Mutating a minibinder against a SnoaL-like enzyme from Nannocystis

The target, a predicted SnoaL-like aldol condensation-catalyzing enzyme from Nannocystis, or possibly one domain of it: MTGSERNKAVVRALQEAINRRDFPAVETLLAPSFVQHDPTDNRAAVTRAGFMSRLRFDAEQNPAAQEHVDFLVAEEDFVAVLLHHVGNRPDSSPSGTTDSHVQIFRVTGGRLAEVWGRRGVYCRHS

The starting minibinder, 65 residues long: MESKAAEKLMKVKKDFRKDMKKLLSGEIKNLTFEDIVEKAEEQFIKVIEGIEDKEDYEKVKKLNH

The site lay mostly on the target's β-strands, where Phe71, Val73, Phe78, Ala80, Leu82, Val102, Ile104 and Trp116 formed a hydrophobic surface. Around it were the target's Asp70, Glu75 and Ser100, a loop carrying Pro39 and Thr40, and a helix carrying Lys8 and Arg12. The binder met this surface with three helices. All structures here were computed rather than measured, so every effect on binding should be read as a prediction.

1. The first candidate combined L9S in helix 1 with F33L in helix 2, and ranked far lower than the starting design. Binder Leu9 had rested against target Phe71, which serine hardly reached, while Leu33 kept the phenylalanine's contacts with target Phe78, Ile104 and Trp116. Binder Val12 also lost target Val73, and binder Arg17 its salt bridge to target Glu75. A loosened helix 1 was a plausible cause, though neither mutation was tested alone.

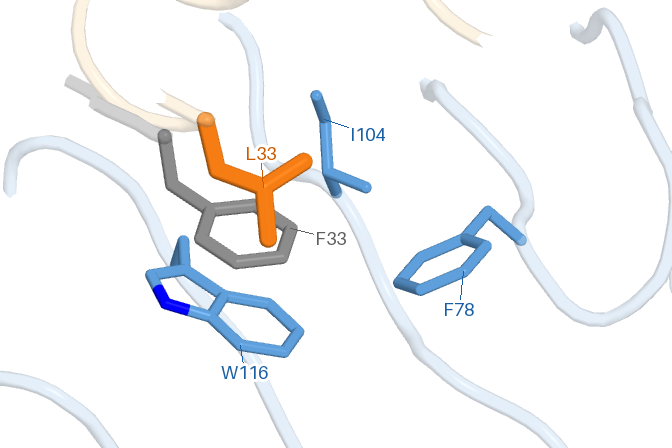
F33L beside target Phe78, Ile104 and Trp116, with the old side chain gray, the new one orange and target residues blue. Here and below, any dashes link polar atoms that lie close in one sampled model; only those that persist from model to model count as bonds in the text.

2. L9P and K61Y together made the modelled interaction much weaker. In the parent, Leu9 touched target Phe71, and Lys61 in helix 3 hydrogen-bonded to the backbone of target Val69. The candidate could not be placed reliably, so its contacts were unknown. Proline lacks a backbone amide hydrogen and may have disturbed helix 1.

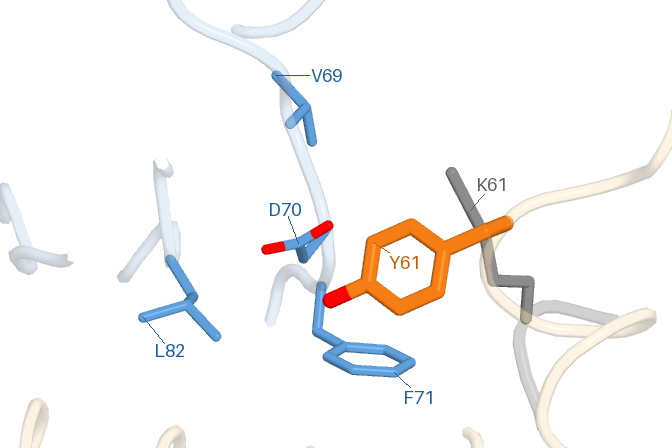
K61Y, laid onto the parent's pose, near target Val69, Asp70, Phe71 and Leu82.

3. The combination of F16Y, R17E and Y57L was predicted to destabilize the complex greatly. The parent's Phe16 sat among target Val73, Phe78, Ala80 and Ile104, its Arg17 paired with target Glu75, and its Tyr57 hydrogen-bonded to target Asp70. No dependable pose emerged, but a hydroxyl in a greasy patch, an acid facing another acid and a lost hydrogen bond could each have contributed.

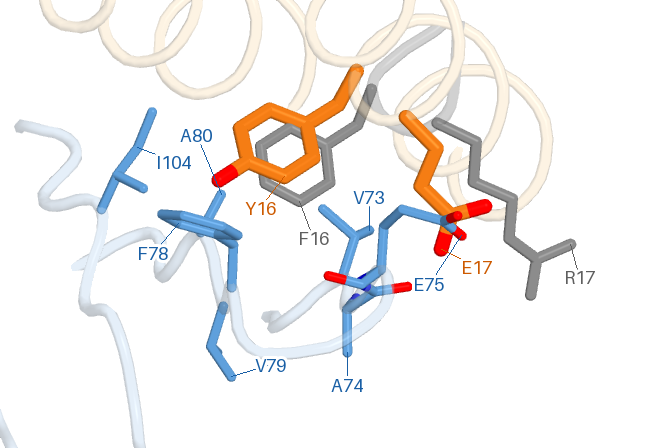
F16Y and R17E, laid onto the parent's pose, near target Val73, Glu75, Phe78 and Ile104.

4. With I48R alone, in helix 2, the modelled interaction became much stronger. Isoleucine had lain against target Phe71 and Leu82. Arginine kept the Phe71 contact while adding a salt bridge to target Asp70 and a hydrogen bond to target Ser100, and binder Phe44 gained target Leu72, Ala80 and Val81. Arginine probably suited this border because its aliphatic stem could cover the ring while its charged tip reached the polar rim. This candidate became the parent.

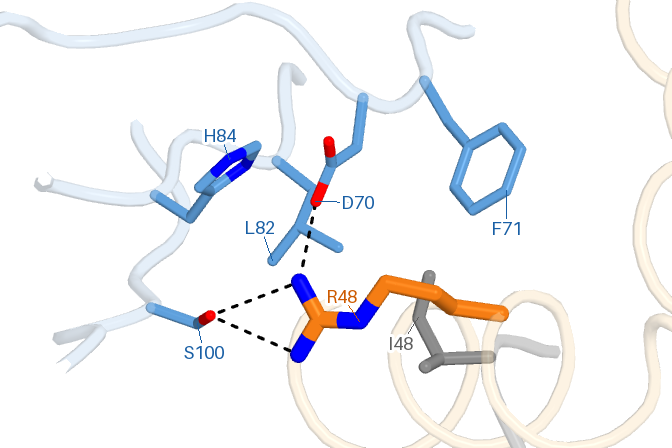
I48R with target Asp70, Phe71, Leu82 and Ser100.

5. A candidate carrying F33W, E34Q and H65R ranked higher than that parent. In helix 2, Trp33 presented a larger ring to the same target residues, Phe78, Ile104 and Trp116, and Gln34 settled against target Pro39, which glutamate had only grazed. At the binder's C-terminus, Arg65 made a backbone hydrogen bond to target Lys8, where histidine had made little contact. The gain could not be assigned to any one mutation, and all three were carried forward.

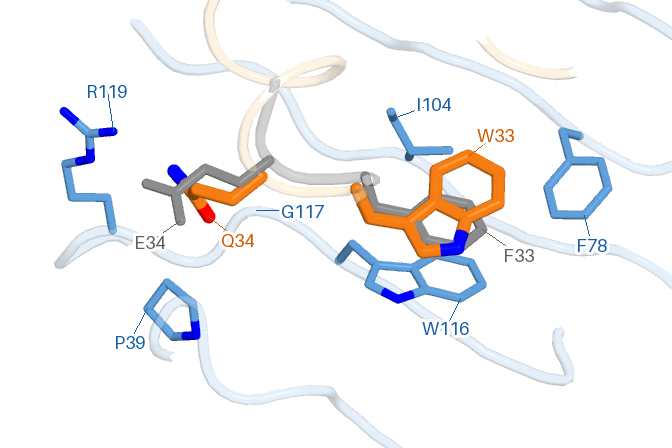
F33W and E34Q with target Pro39, Phe78, Ile104 and Trp116.

6. Pairing L24P with E41K weakened the modelled interaction sharply. Binder Leu24 in helix 1 had covered target Phe78, whereas proline made no lasting contact. In helix 2, Lys41 stayed against target Val102, as glutamate had, and added a hydrogen bond to the backbone of target Ser100. Lost packing, helix strain or the charge reversal might have been responsible.

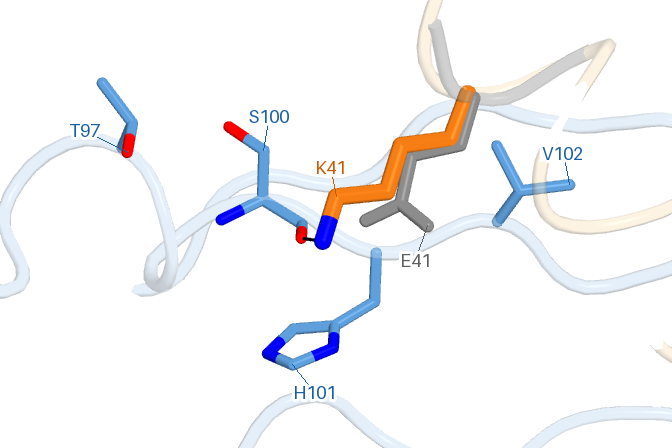
E41K near target Ser100, His101 and Val102.

7. L9M, F16Y and E41D gave a candidate that ranked far lower. Binder Met9 left target Phe71 and only brushed Val73. Binder Tyr16 kept target Val73, Ala80 and Ile104 but lost Glu75, Phe78 and Val79. Binder Asp41 actually gained a salt bridge to target Arg118 and a hydrogen bond to the backbone of target Val102, so poorer packing along helix 1 seemed the likelier explanation.

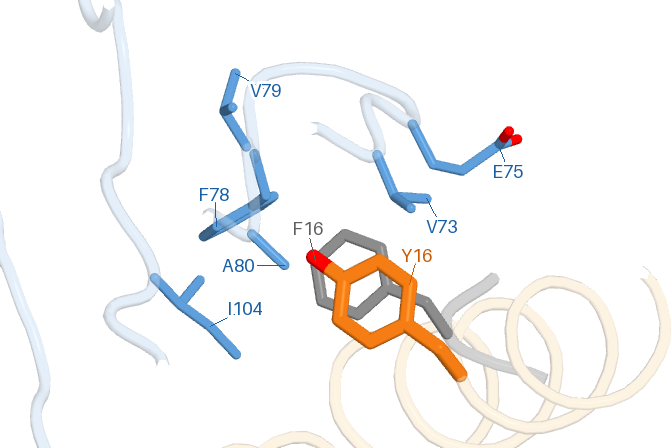
F16Y among target Val73, Glu75, Phe78, Ala80 and Ile104.

8. Three helix 2 mutations, E38A, E41R and I45R, were predicted to destabilize the complex severely. Binder position 38 had no stable contact before or after, Arg41 still lay on target Val102, and position 45 gave up only a glancing touch on target Leu82. These contacts explained little. The added positive charge may have been unfavorable near target Arg118.

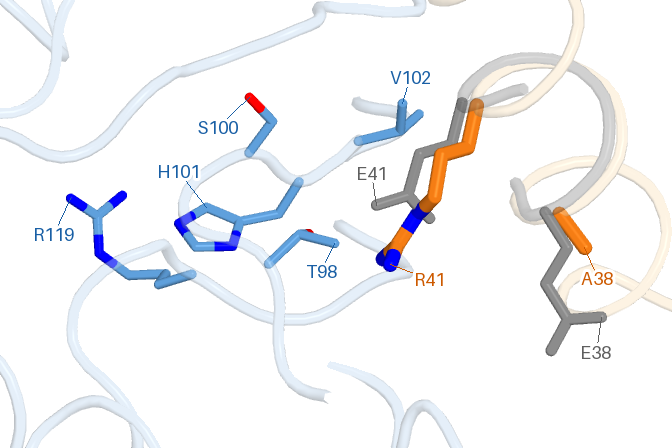
E41R and E38A with target Ser100, His101, Val102 and Arg119.

9. The single mutation R48N left the modelled interaction much weaker. Asparagine still touched target Phe71, but the salt bridge to target Asp70 and the hydrogen bond to target Ser100 were gone. Polarity alone was apparently no substitute for arginine's reach and charge.

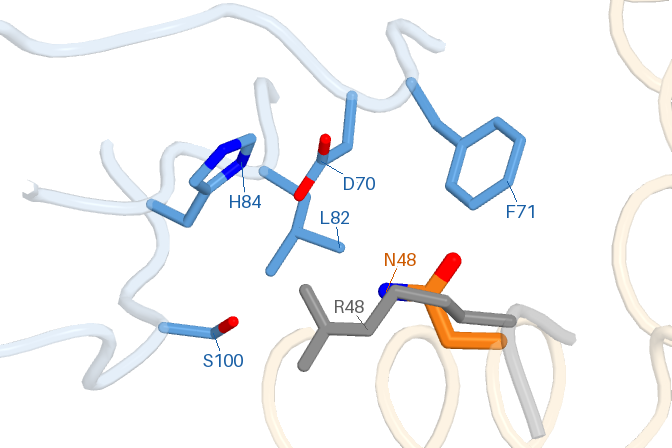
R48N with target Asp70, Phe71 and Ser100.

10. E41V, also tested alone, ranked far below the parent. Binder Glu41 had lain against target Val102, and with valine there was no trustworthy pose to compare. The result showed that this position mattered in its own right, but not why. A short, β-branched residue may have fitted the helix or the surface poorly.

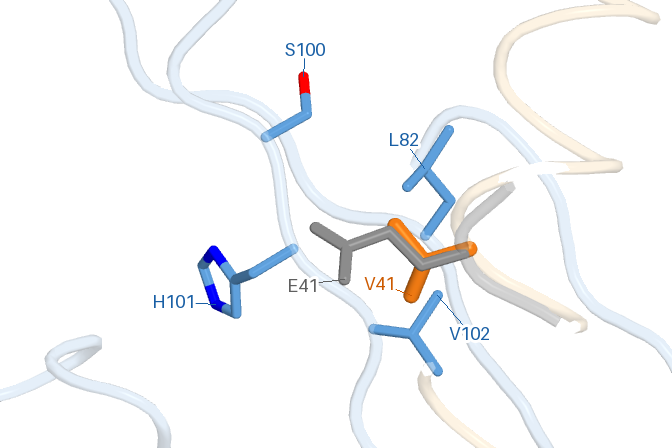
E41V, laid onto the parent's pose, near target Leu82, Ser100, His101 and Val102.

11. When V12I, V37A and E41M came together, the modelled interaction got far weaker. In helix 1, Ile12 touched target Phe71 where valine had touched Val73. In helix 2, Ala37 kept target Ile104 but lost Val102 and Gly117, while Met41 preserved the contact with target Val102. Alanine probably left a gap, although its cost could not be separated from that of the other mutations.

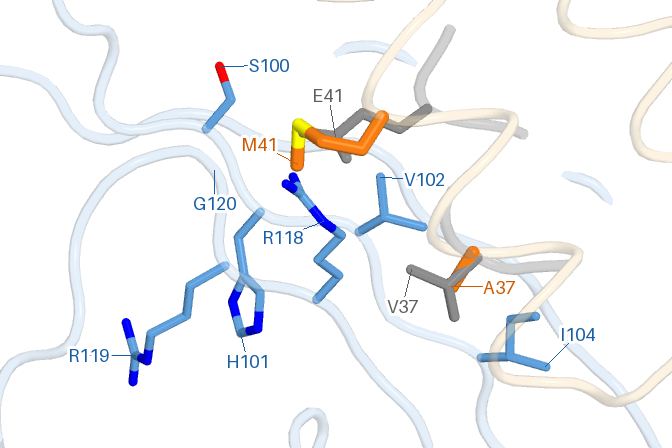
E41M and V37A with target His101, Val102, Ile104 and Arg118.

12. R48W was predicted to destabilize the complex greatly. Tryptophan lay against target Asp70 and Phe71, but made neither the salt bridge nor the hydrogen bond to target Ser100. Taken with isoleucine and asparagine, it suggested that arginine's advantage came from those polar interactions, since every residue tried here reached target Phe71.

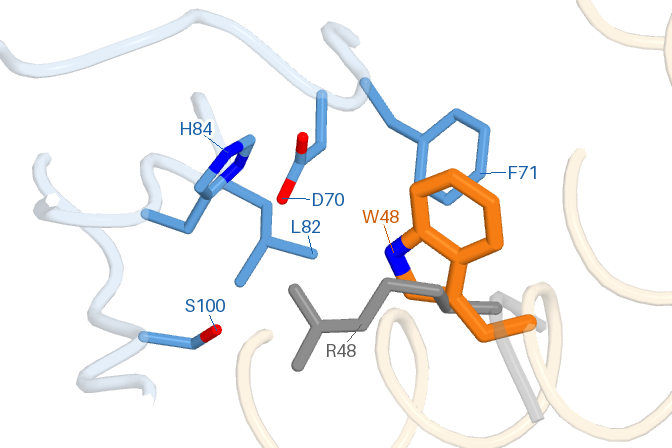
R48W with target Asp70, Phe71 and Ser100.

13. With L9Y and V37I, the modelled interaction got stronger. Binder Tyr9 exchanged leucine's contact with target Phe71 for packing against Leu72 and Val73, and hydrogen-bonded to target Lys8 and the Leu72 backbone. Binder Ile37, one carbon larger than valine, kept target Val102 and Ile104 and traded Gly117 for Pro39 and Trp116. Binder Trp33 and Gln34 also gained contacts on the target's Pro39 loop. Either mutation could have supplied the benefit, and both passed into the new parent.

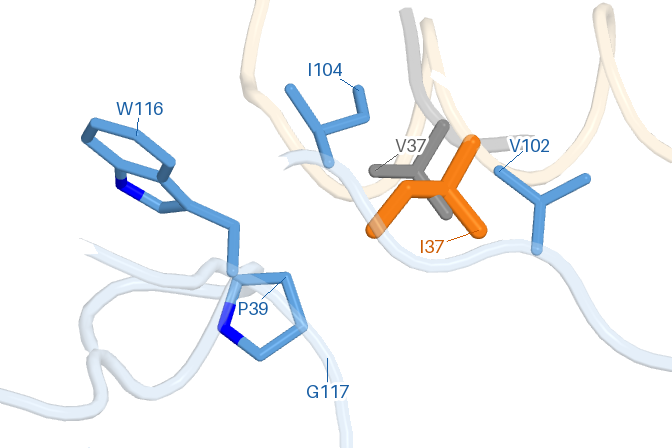
V37I among target Pro39, Val102, Ile104 and Trp116.

14. The candidate with M20L, W33P and Q43E ranked far lower. Leu20 in helix 1 retained methionine's contacts with target Glu75 and Phe78, and binder position 43 stayed off the interface. Binder Pro33 kept target Ile104 and Trp116 but lost Pro39 and Phe78, while binder Tyr9 lost its packing and its bond to target Lys8. Replacing a broad ring with proline may have distorted helix 2 and changed how the binder sat.

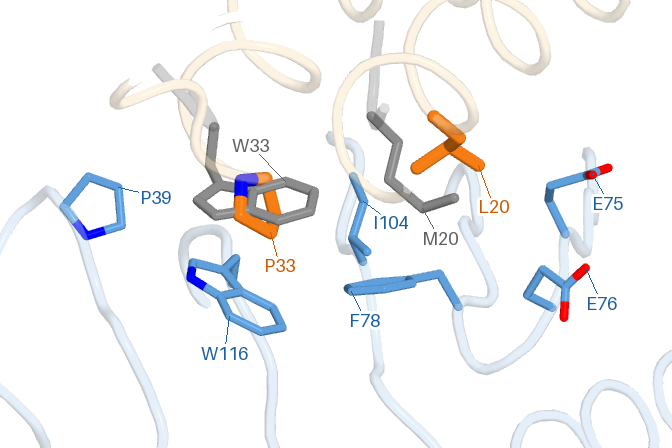
W33P and M20L with target Pro39, Glu75, Phe78, Ile104 and Trp116.

15. V60L and L63V, both in helix 3, left the ranking essentially unchanged. Binder Leu60 met target Phe71 as valine had, and binder position 63 bonded to target Lys8 through its backbone with either side chain. Binder Ile51 lost its contact with target Phe71. These conservative exchanges appeared to be tolerated, but the parent was kept.

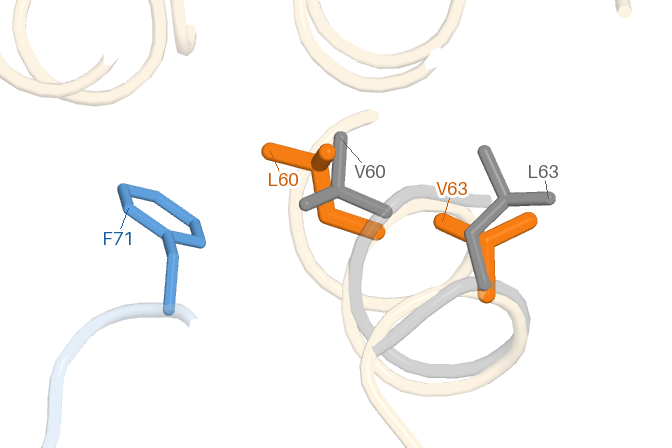
V60L and L63V with target Phe71.

16. F16L, R48E and R65T together made the modelled interaction much weaker. The binder shifted, and Leu16 touched only target Phe71 and Ala80 in place of phenylalanine's broad patch. Binder Glu48 lost arginine's bonds to target Asp70 and Ser100, and binder Thr65 lost what had been faint contact with the target helix. Binder Tyr9 also lost its hydrogen bonds. Repulsion from target Asp70 and a smaller anchor in helix 1 were both plausible causes.

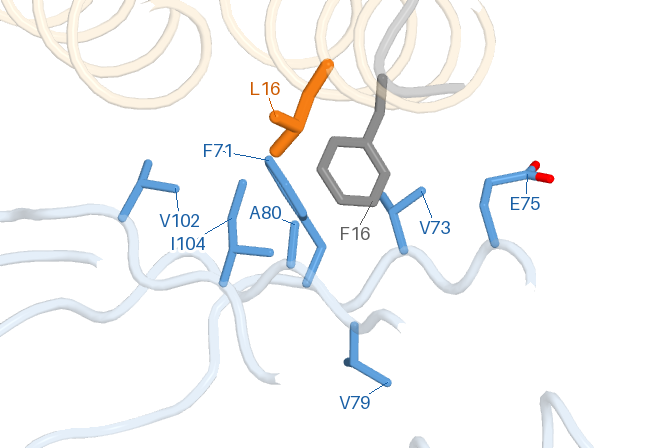
F16L near target Phe71, Val73, Ala80 and Ile104.

The best design was candidate 13, which carried L9Y, F33W, E34Q, V37I, I48R and H65R and ranked far higher than the start, with a confidently predicted interface.

Its sequence: MESKAAEKYMKVKKDFRKDMKKLLSGEIKNLTWQDIIEKAEEQFIKVREGIEDKEDYEKVKKLNR

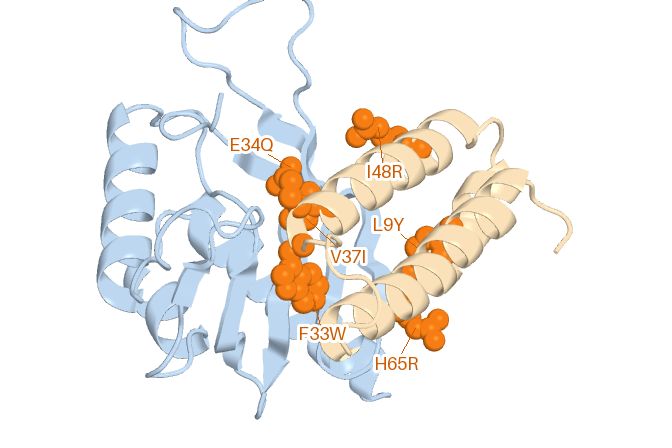
The whole final complex, with the target pale blue, the binder pale orange and side chains that differ from the start as orange spheres.

Against this target, the predictions favored broad hydrophobic cover of the strands. The binder's Phe16 and Phe44 spread across the middle, supported by its Val12, Met20, Leu24, Ile36 and Val47. A large aromatic at binder position 33, glutamine at 34 and isoleucine at 37 extended the cover toward target Trp116 and the Pro39 loop, though each was introduced alongside other mutations.

At the rim, the models favored side chains that could both pack and make polar bonds. The clearest case was binder Arg48, lying on target Phe71 while reaching Asp70 and Ser100. Binder Tyr9 seemed to play a similar part at target Lys8 and Leu72. Glutamate was preferred at binder position 41, beside target Val102: every candidate that replaced it ranked far lower, although only valine was tested alone.

The predictions argued against replacing binder Arg48 or Glu41. On the less direct evidence of combined mutations, they also disfavored proline in the contacting helices, tyrosine or leucine at binder position 16, and small side chains at binder positions 9 and 37.